# A nanobody against imidazole glycerol phosphate synthase, change by change

The starting nanobody sat against strands and adjoining loops of its target, imidazole glycerol phosphate synthase from *Candidatus* Nasuia deltocephalinicola.

Target: MINVGIVDFGFGNLKSIIQILKKIKIDLNIYLINENFKNFKKIDKLIIPGQGFNYKWIFNFFKNNFHKFINLIINKTILGICVGKQVFFNKSEEFDSESLFLFKGNIKKFINNYFKNKIPNIGWKKVFFINNHFLLNNLNNSNNFYFSHSYYLIPFENNYTFGLTKNRICFSSIYIKNNIFLLQFHPEKSFKQGFLIFNNFFNWKI

Starting nanobody: QVQLQESGGGLVQAGGSLRLSCAASGSLSSDVAMGWYRQAPGKQREFVAISVEDVLQYAGSVKGRFTISRDNAKNTVYLQMNSLEPEDTAVYYCNVRQGGTNYWGQGTQVTVSA

Every structure and effect described here was computed, not measured. Numbering is sequential along each chain, so positions up to 114 below are the binder's, and those from 126 onward are the target's.

CDR2 covered a hydrophobic patch formed by target F128, I130, L164 and C170, with salt bridges from binder E53 and D54 to K126 and K166. CDR1 hydrogen-bonded to N141 and S142, while CDR3 met N132 and N141. This design was the first reference, meaning the best design so far, from which each candidate was made.

## 1. G to T at position 100

In CDR3, G100 only grazed target N132. Threonine was predicted to impair binding. No reliable pose emerged, so contacts could not explain the loss, although a β-branched residue may have strained the loop.

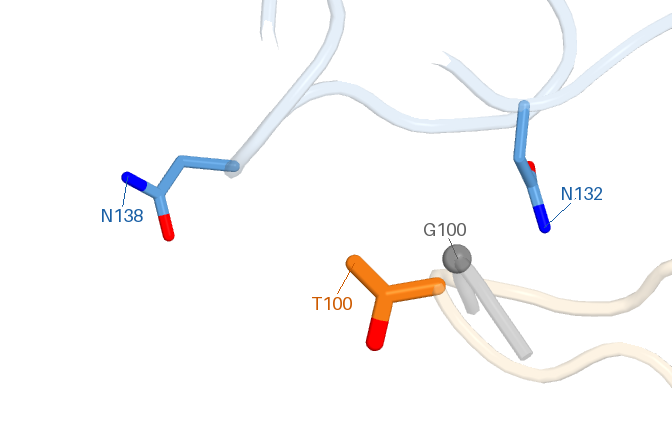
G to T at position 100, overlaid on the reference pose, with the old residue gray, the new one orange, and target N132 and N138 blue. In every panel, a dashed line is a polar contact in that particular model; a bond that most other predictions lack is treated as absent in the text.

## 2. D to E at position 31, R to K at position 97

D31 in CDR1 hydrogen-bonded to target N141 and S142, and the backbone of R97 in CDR3 bonded to N141. The candidate was a poorer predicted binder, with an uncertain pose. Both charges were preserved, which suggested that side-chain length or shape mattered at one or both sites.

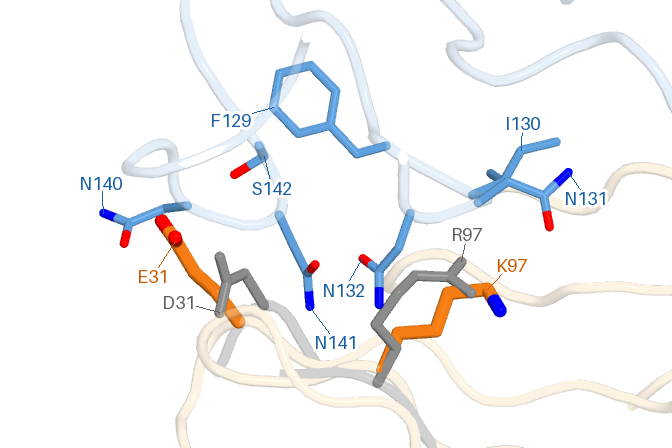
D to E at position 31 and R to K at position 97, overlaid on the reference pose near target I130, N141 and S142.

## 3. D to G at positions 31 and 54, R to K at position 97

D31 and R97 both bonded to target N141, while D54 in CDR2 paired with K166. Replacing all three was predicted to impair binding, and the nanobody could not be placed reliably. Removing carboxylates or loosening the loops with glycine could have contributed.

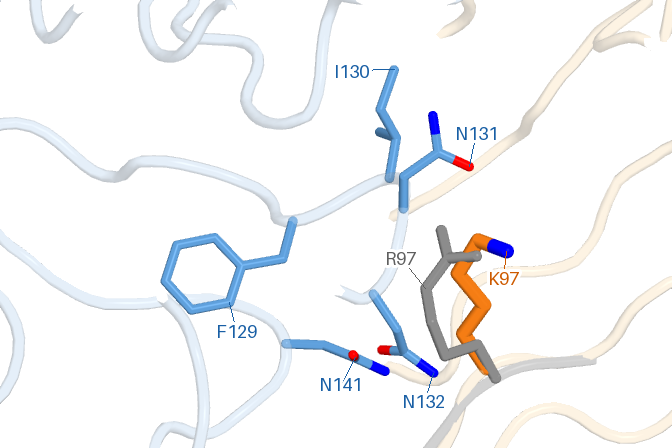
R to K at position 97, overlaid on the reference pose beside target F129 through N132 and N141.

## 4. Q to N at position 98, T to V at position 101

Q98 brushed target N141, and its CDR3 neighbor T101 had no lasting contact. Predicted binding was essentially unchanged, so the reference stayed. N98 and V101 remained just as peripheral, which probably explained the tolerance.

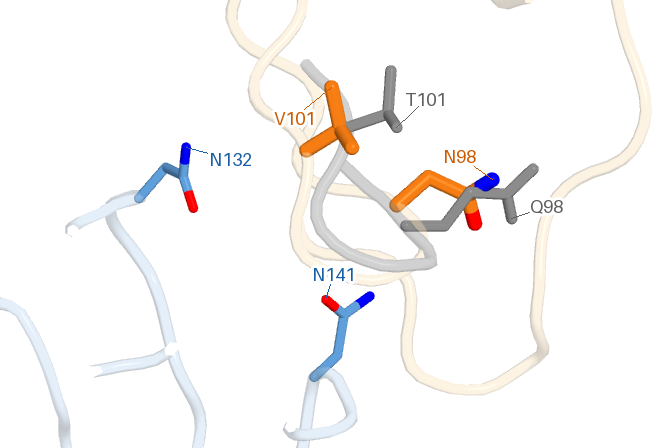
Q to N at position 98 and T to V at position 101, with target N132 and N141.

## 5. R to Y at position 97

R97 held target N141 through its backbone alone. Tyrosine was predicted to improve binding greatly, and this candidate became the reference.

Y97 kept that bond and lay against F129, I130, N131 and N132. The pose shifted: binder A33 reached I130, R45 and D54 gained backbone bonds to N159 and K166 respectively, and D31 lost its backbone bond to N141. The broad, rigid ring probably fitted this partly hydrophobic, partly polar stretch better than a flexible, charged chain.

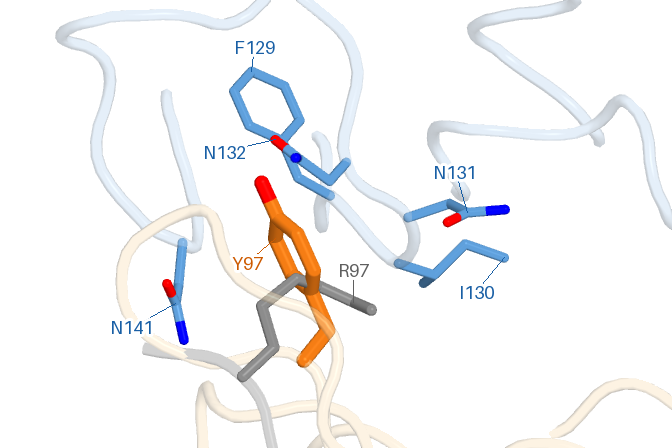
R to Y at position 97, with target F129 through N132 and N141.

## 6. V to T at position 32, G to R at position 99, N to K at position 102

V32 in CDR1 scarcely reached target N141. In CDR3, the G99 backbone bonded to N141, and N102 bonded to N131. The candidate was a better predicted binder, and all three changes were carried forward.

T32, shaped like valine but bearing a hydroxyl, hydrogen-bonded to N141, as did S29 and D31. R99 kept the backbone bond, and K102 added packing to its bond with N131. These gains apparently outweighed losing the E53 salt bridge to K126 and the Y97 backbone bond to N141, though no single change could be credited.

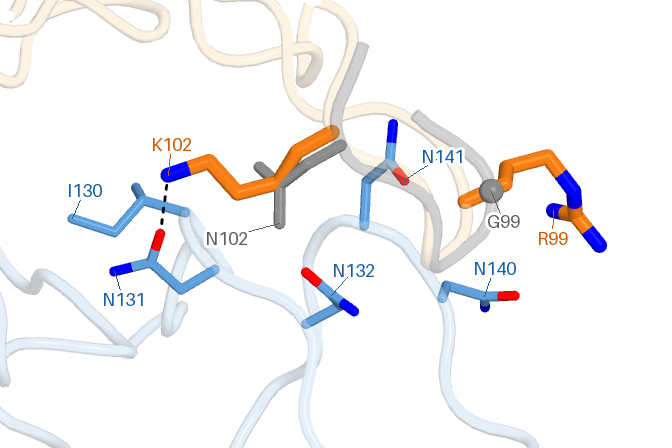
G to R at position 99 and N to K at position 102, with target N131, N132 and N141.

## 7. V to P at position 52

V52 in CDR2 rested on target F128. Proline made a poorer predicted binder. It touched both F128 and L164, E53 regained its salt bridge, and V55 reached K166, but D54 lost its backbone bond to K166. Proline's constrained backbone may have distorted the loop at a cost the added contacts could not repay.

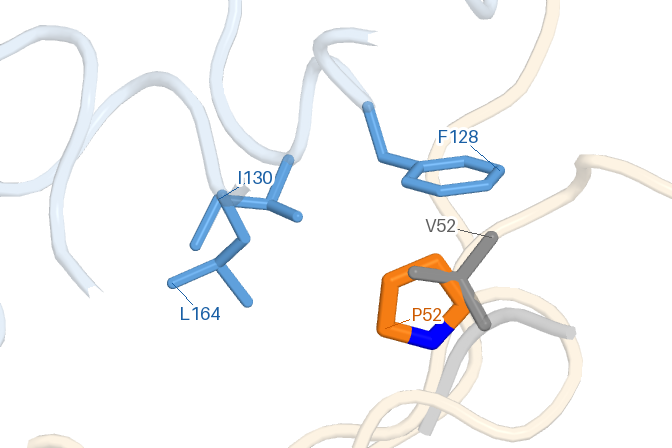
V to P at position 52, with target F128, I130 and L164.

## 8. Y to K at position 97, Q to E at position 98

Y97 lay along target F129 through N132, while Q98 skimmed N141. The pair of changes was predicted to impair binding. K97 touched the same stretch and added a bond to the F129 backbone, and E98 stayed marginal. A thin, charged chain probably replaced the ring poorly, although the glutamate could also have contributed.

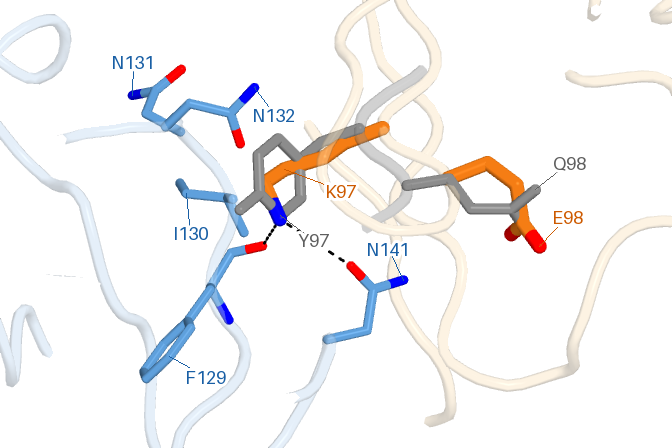
Y to K at position 97 and Q to E at position 98, with target F129 through N132 and N141.

## 9. I to E at position 50

I50 in CDR2 leaned on target I130. Glutamate left predicted binding about level and was not kept. E50 still met I130, perhaps using its methylene groups while its charge stayed solvated.

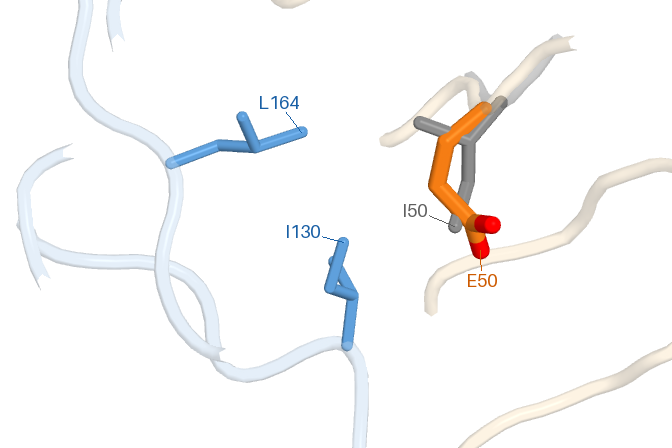
I to E at position 50, with target I130 and L164.

## 10. E to L at position 53, Y to H at position 97, G to H at position 100

E53 rested against target F128, Y97 covered F129 through N132, and G100 grazed N132. This was a far poorer predicted binder, without a dependable pose. Shrinking the ring at 97 was one plausible cause, inseparable from the other two changes.

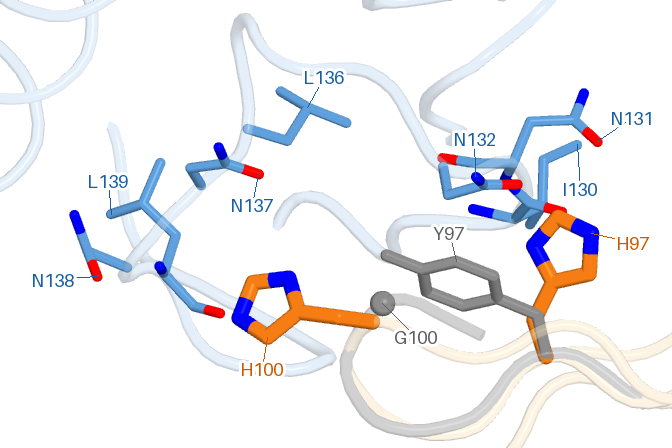
Y to H at position 97 and G to H at position 100, overlaid on the reference pose near target I130, N132 and L136.

## 11. Q to N at position 98, G to N at position 100

Q98 and G100 made only glancing contact with target N141 and N132, respectively. The two asparagines were predicted to improve binding and entered the reference.

N98 hydrogen-bonded to N141, while S29 and D31 lost their bonds to it. N100 nestled against N132 and L136 and bonded to N137 and the H133 backbone. Y97 also gained packing with N141, and K102 with N132. Short amides, which both donate and accept hydrogen bonds, seemed to suit this polar loop. N98 had brought no gain in candidate 4, hinting at a role for N100, but the background there was different.

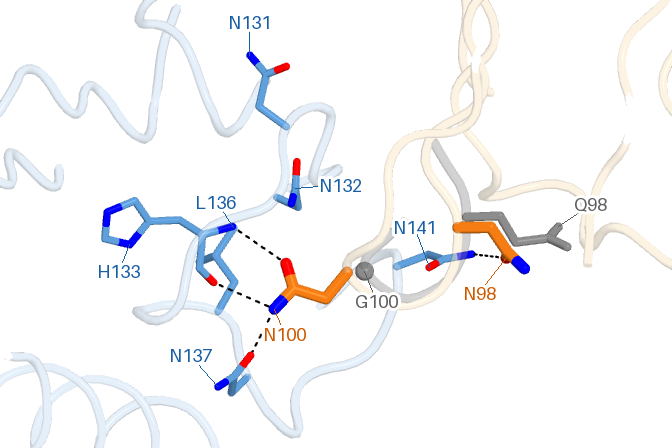
Q to N at position 98 and G to N at position 100, with target N132, H133, L136, N137 and N141.

## 12. N to G at position 100, K to N at position 102

N100 engaged the target loop from N132 to N137, and K102 held N131 and N132. Restoring the starting residues gave a comparable predicted binder, and the reference stood.

G100 made a backbone bond to N132, N102 bonded to the I130 and N132 backbones, and D31 regained its bond to N141. This alternative network may have compensated, so N100 was not indispensable.

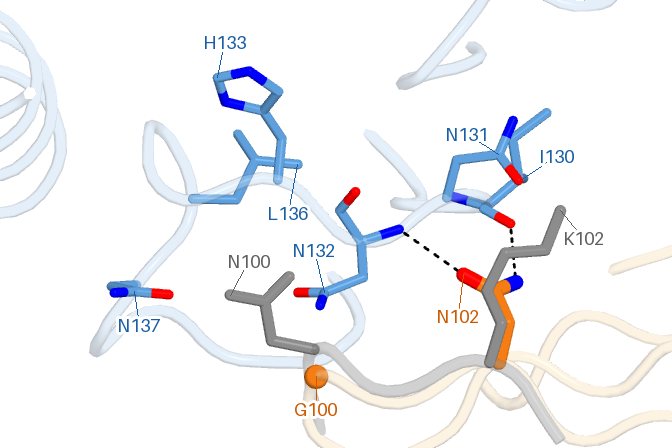
N to G at position 100 and K to N at position 102, with target I130 through H133, L136 and N137.

## 13. A to T at position 33, V to L at position 52, Y to F at position 97

A33 touched target I130, V52 touched F128, and Y97 spanned F129 through N132 and N141. The changes were predicted to impair binding severely, leaving no trustworthy pose. Crowding at 33 or 52, or loss of the tyrosine hydroxyl, could have been responsible.

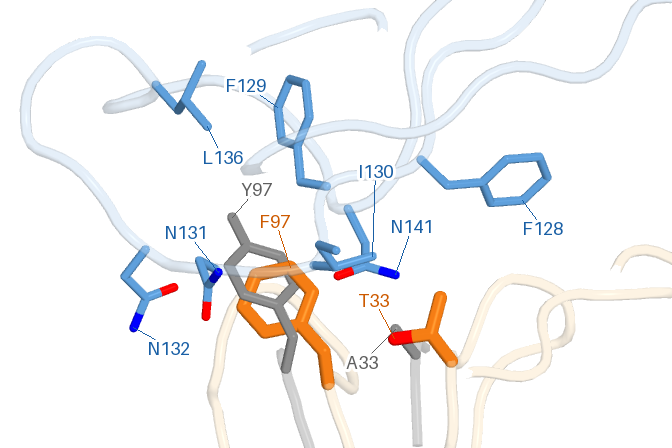
A to T at position 33 and Y to F at position 97, with target F128 through N132 and N141.

## 14. I to F at position 50, R to M at position 99, K to Y at position 102

I50 contacted target I130, the R99 backbone bonded to N141, and K102 engaged N131 and N132. A much poorer predicted binder resulted. Its placement was uncertain, so crowding by the new rings remained a guess.

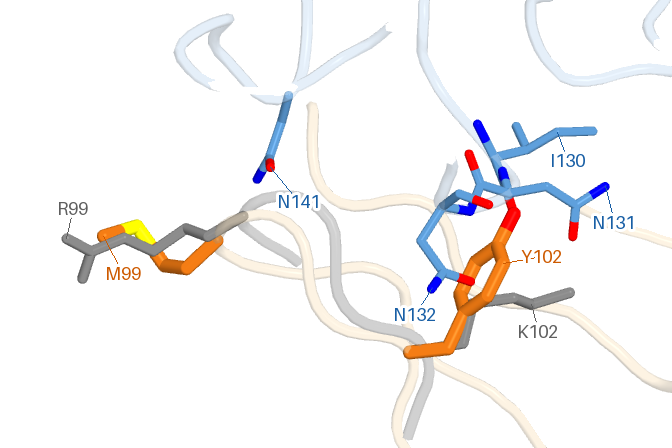
R to M at position 99 and K to Y at position 102, overlaid on the reference pose near target N131, N132 and N141.

## 15. E to F at position 53, K to W at position 102

E53 lay on target F128, and K102 on N131 and N132. The aromatic pair was predicted to impair binding sharply, and no clear pose formed. As in candidate 14, a large ring at 102 may have fitted badly, though neither candidate tested that alone.

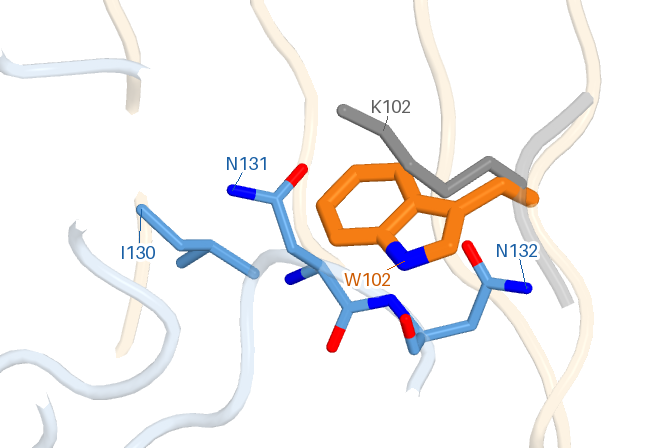
K to W at position 102, overlaid on the reference pose beside target I130, N131 and N132.

## 16. N to F at position 100

N100 touched target N132 and L136 and bonded to H133 and N137. Phenylalanine was predicted to impair binding. The ring lay against N137, N138 and L139 without those hydrogen bonds, while Y97 lost its packing with N141 and K102 with N132. Since glycine had been tolerated here, misplaced bulk probably mattered alongside the lost bonds.

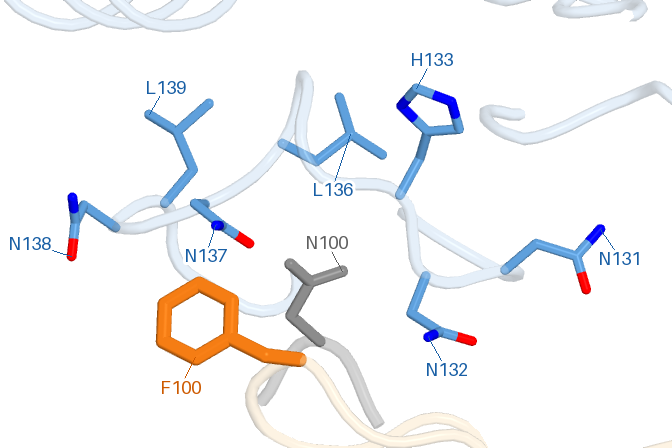
N to F at position 100, with target N132, H133 and L136 through L139.

## The final design and what the target wants

Candidate 11 was the best overall, a far better predicted binder than the start, with a confidently modelled interface. It carried the new residues T32, Y97, N98, R99, N100 and K102.

Final nanobody: QVQLQESGGGLVQAGGSLRLSCAASGSLSSDTAMGWYRQAPGKQREFVAISVEDVLQYAGSVKGRFTISRDNAKNTVYLQMNSLEPEDTAVYYCNVYNRNTKYWGQGTQVTVSA

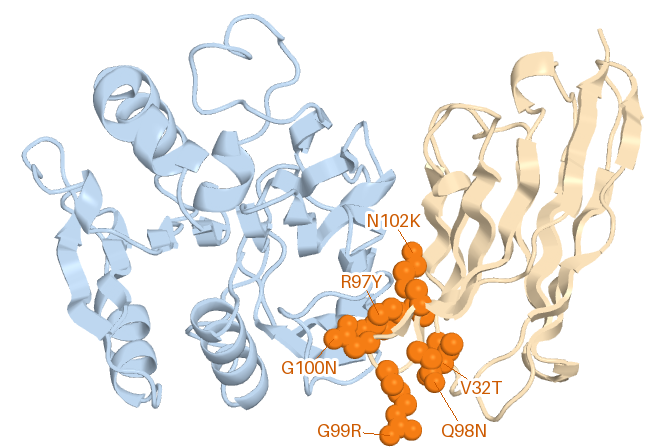
The final complex, with the target pale blue, the binder pale orange, and side chains that differ from the start as orange spheres.

The predictions most clearly favored tyrosine at binder position 97, lying along target F129 through N132. Around it they favored hydrogen bonding: T32, N98 and the backbone of 99 toward N141, with either asparagine and lysine or glycine and asparagine at 100 and 102. Compact A33, V52 and V55 covered the hydrophobic patch, D54 paired with K166, and position 50 accepted isoleucine or glutamate.

The predictions disfavored proline at 52 and threonine or phenylalanine at 100, each tested alone. Less certainly, because the changes came in groups, they argued against replacing Y97, enlarging 33 or 52, or placing large hydrophobic side chains at 50, 53 or 102.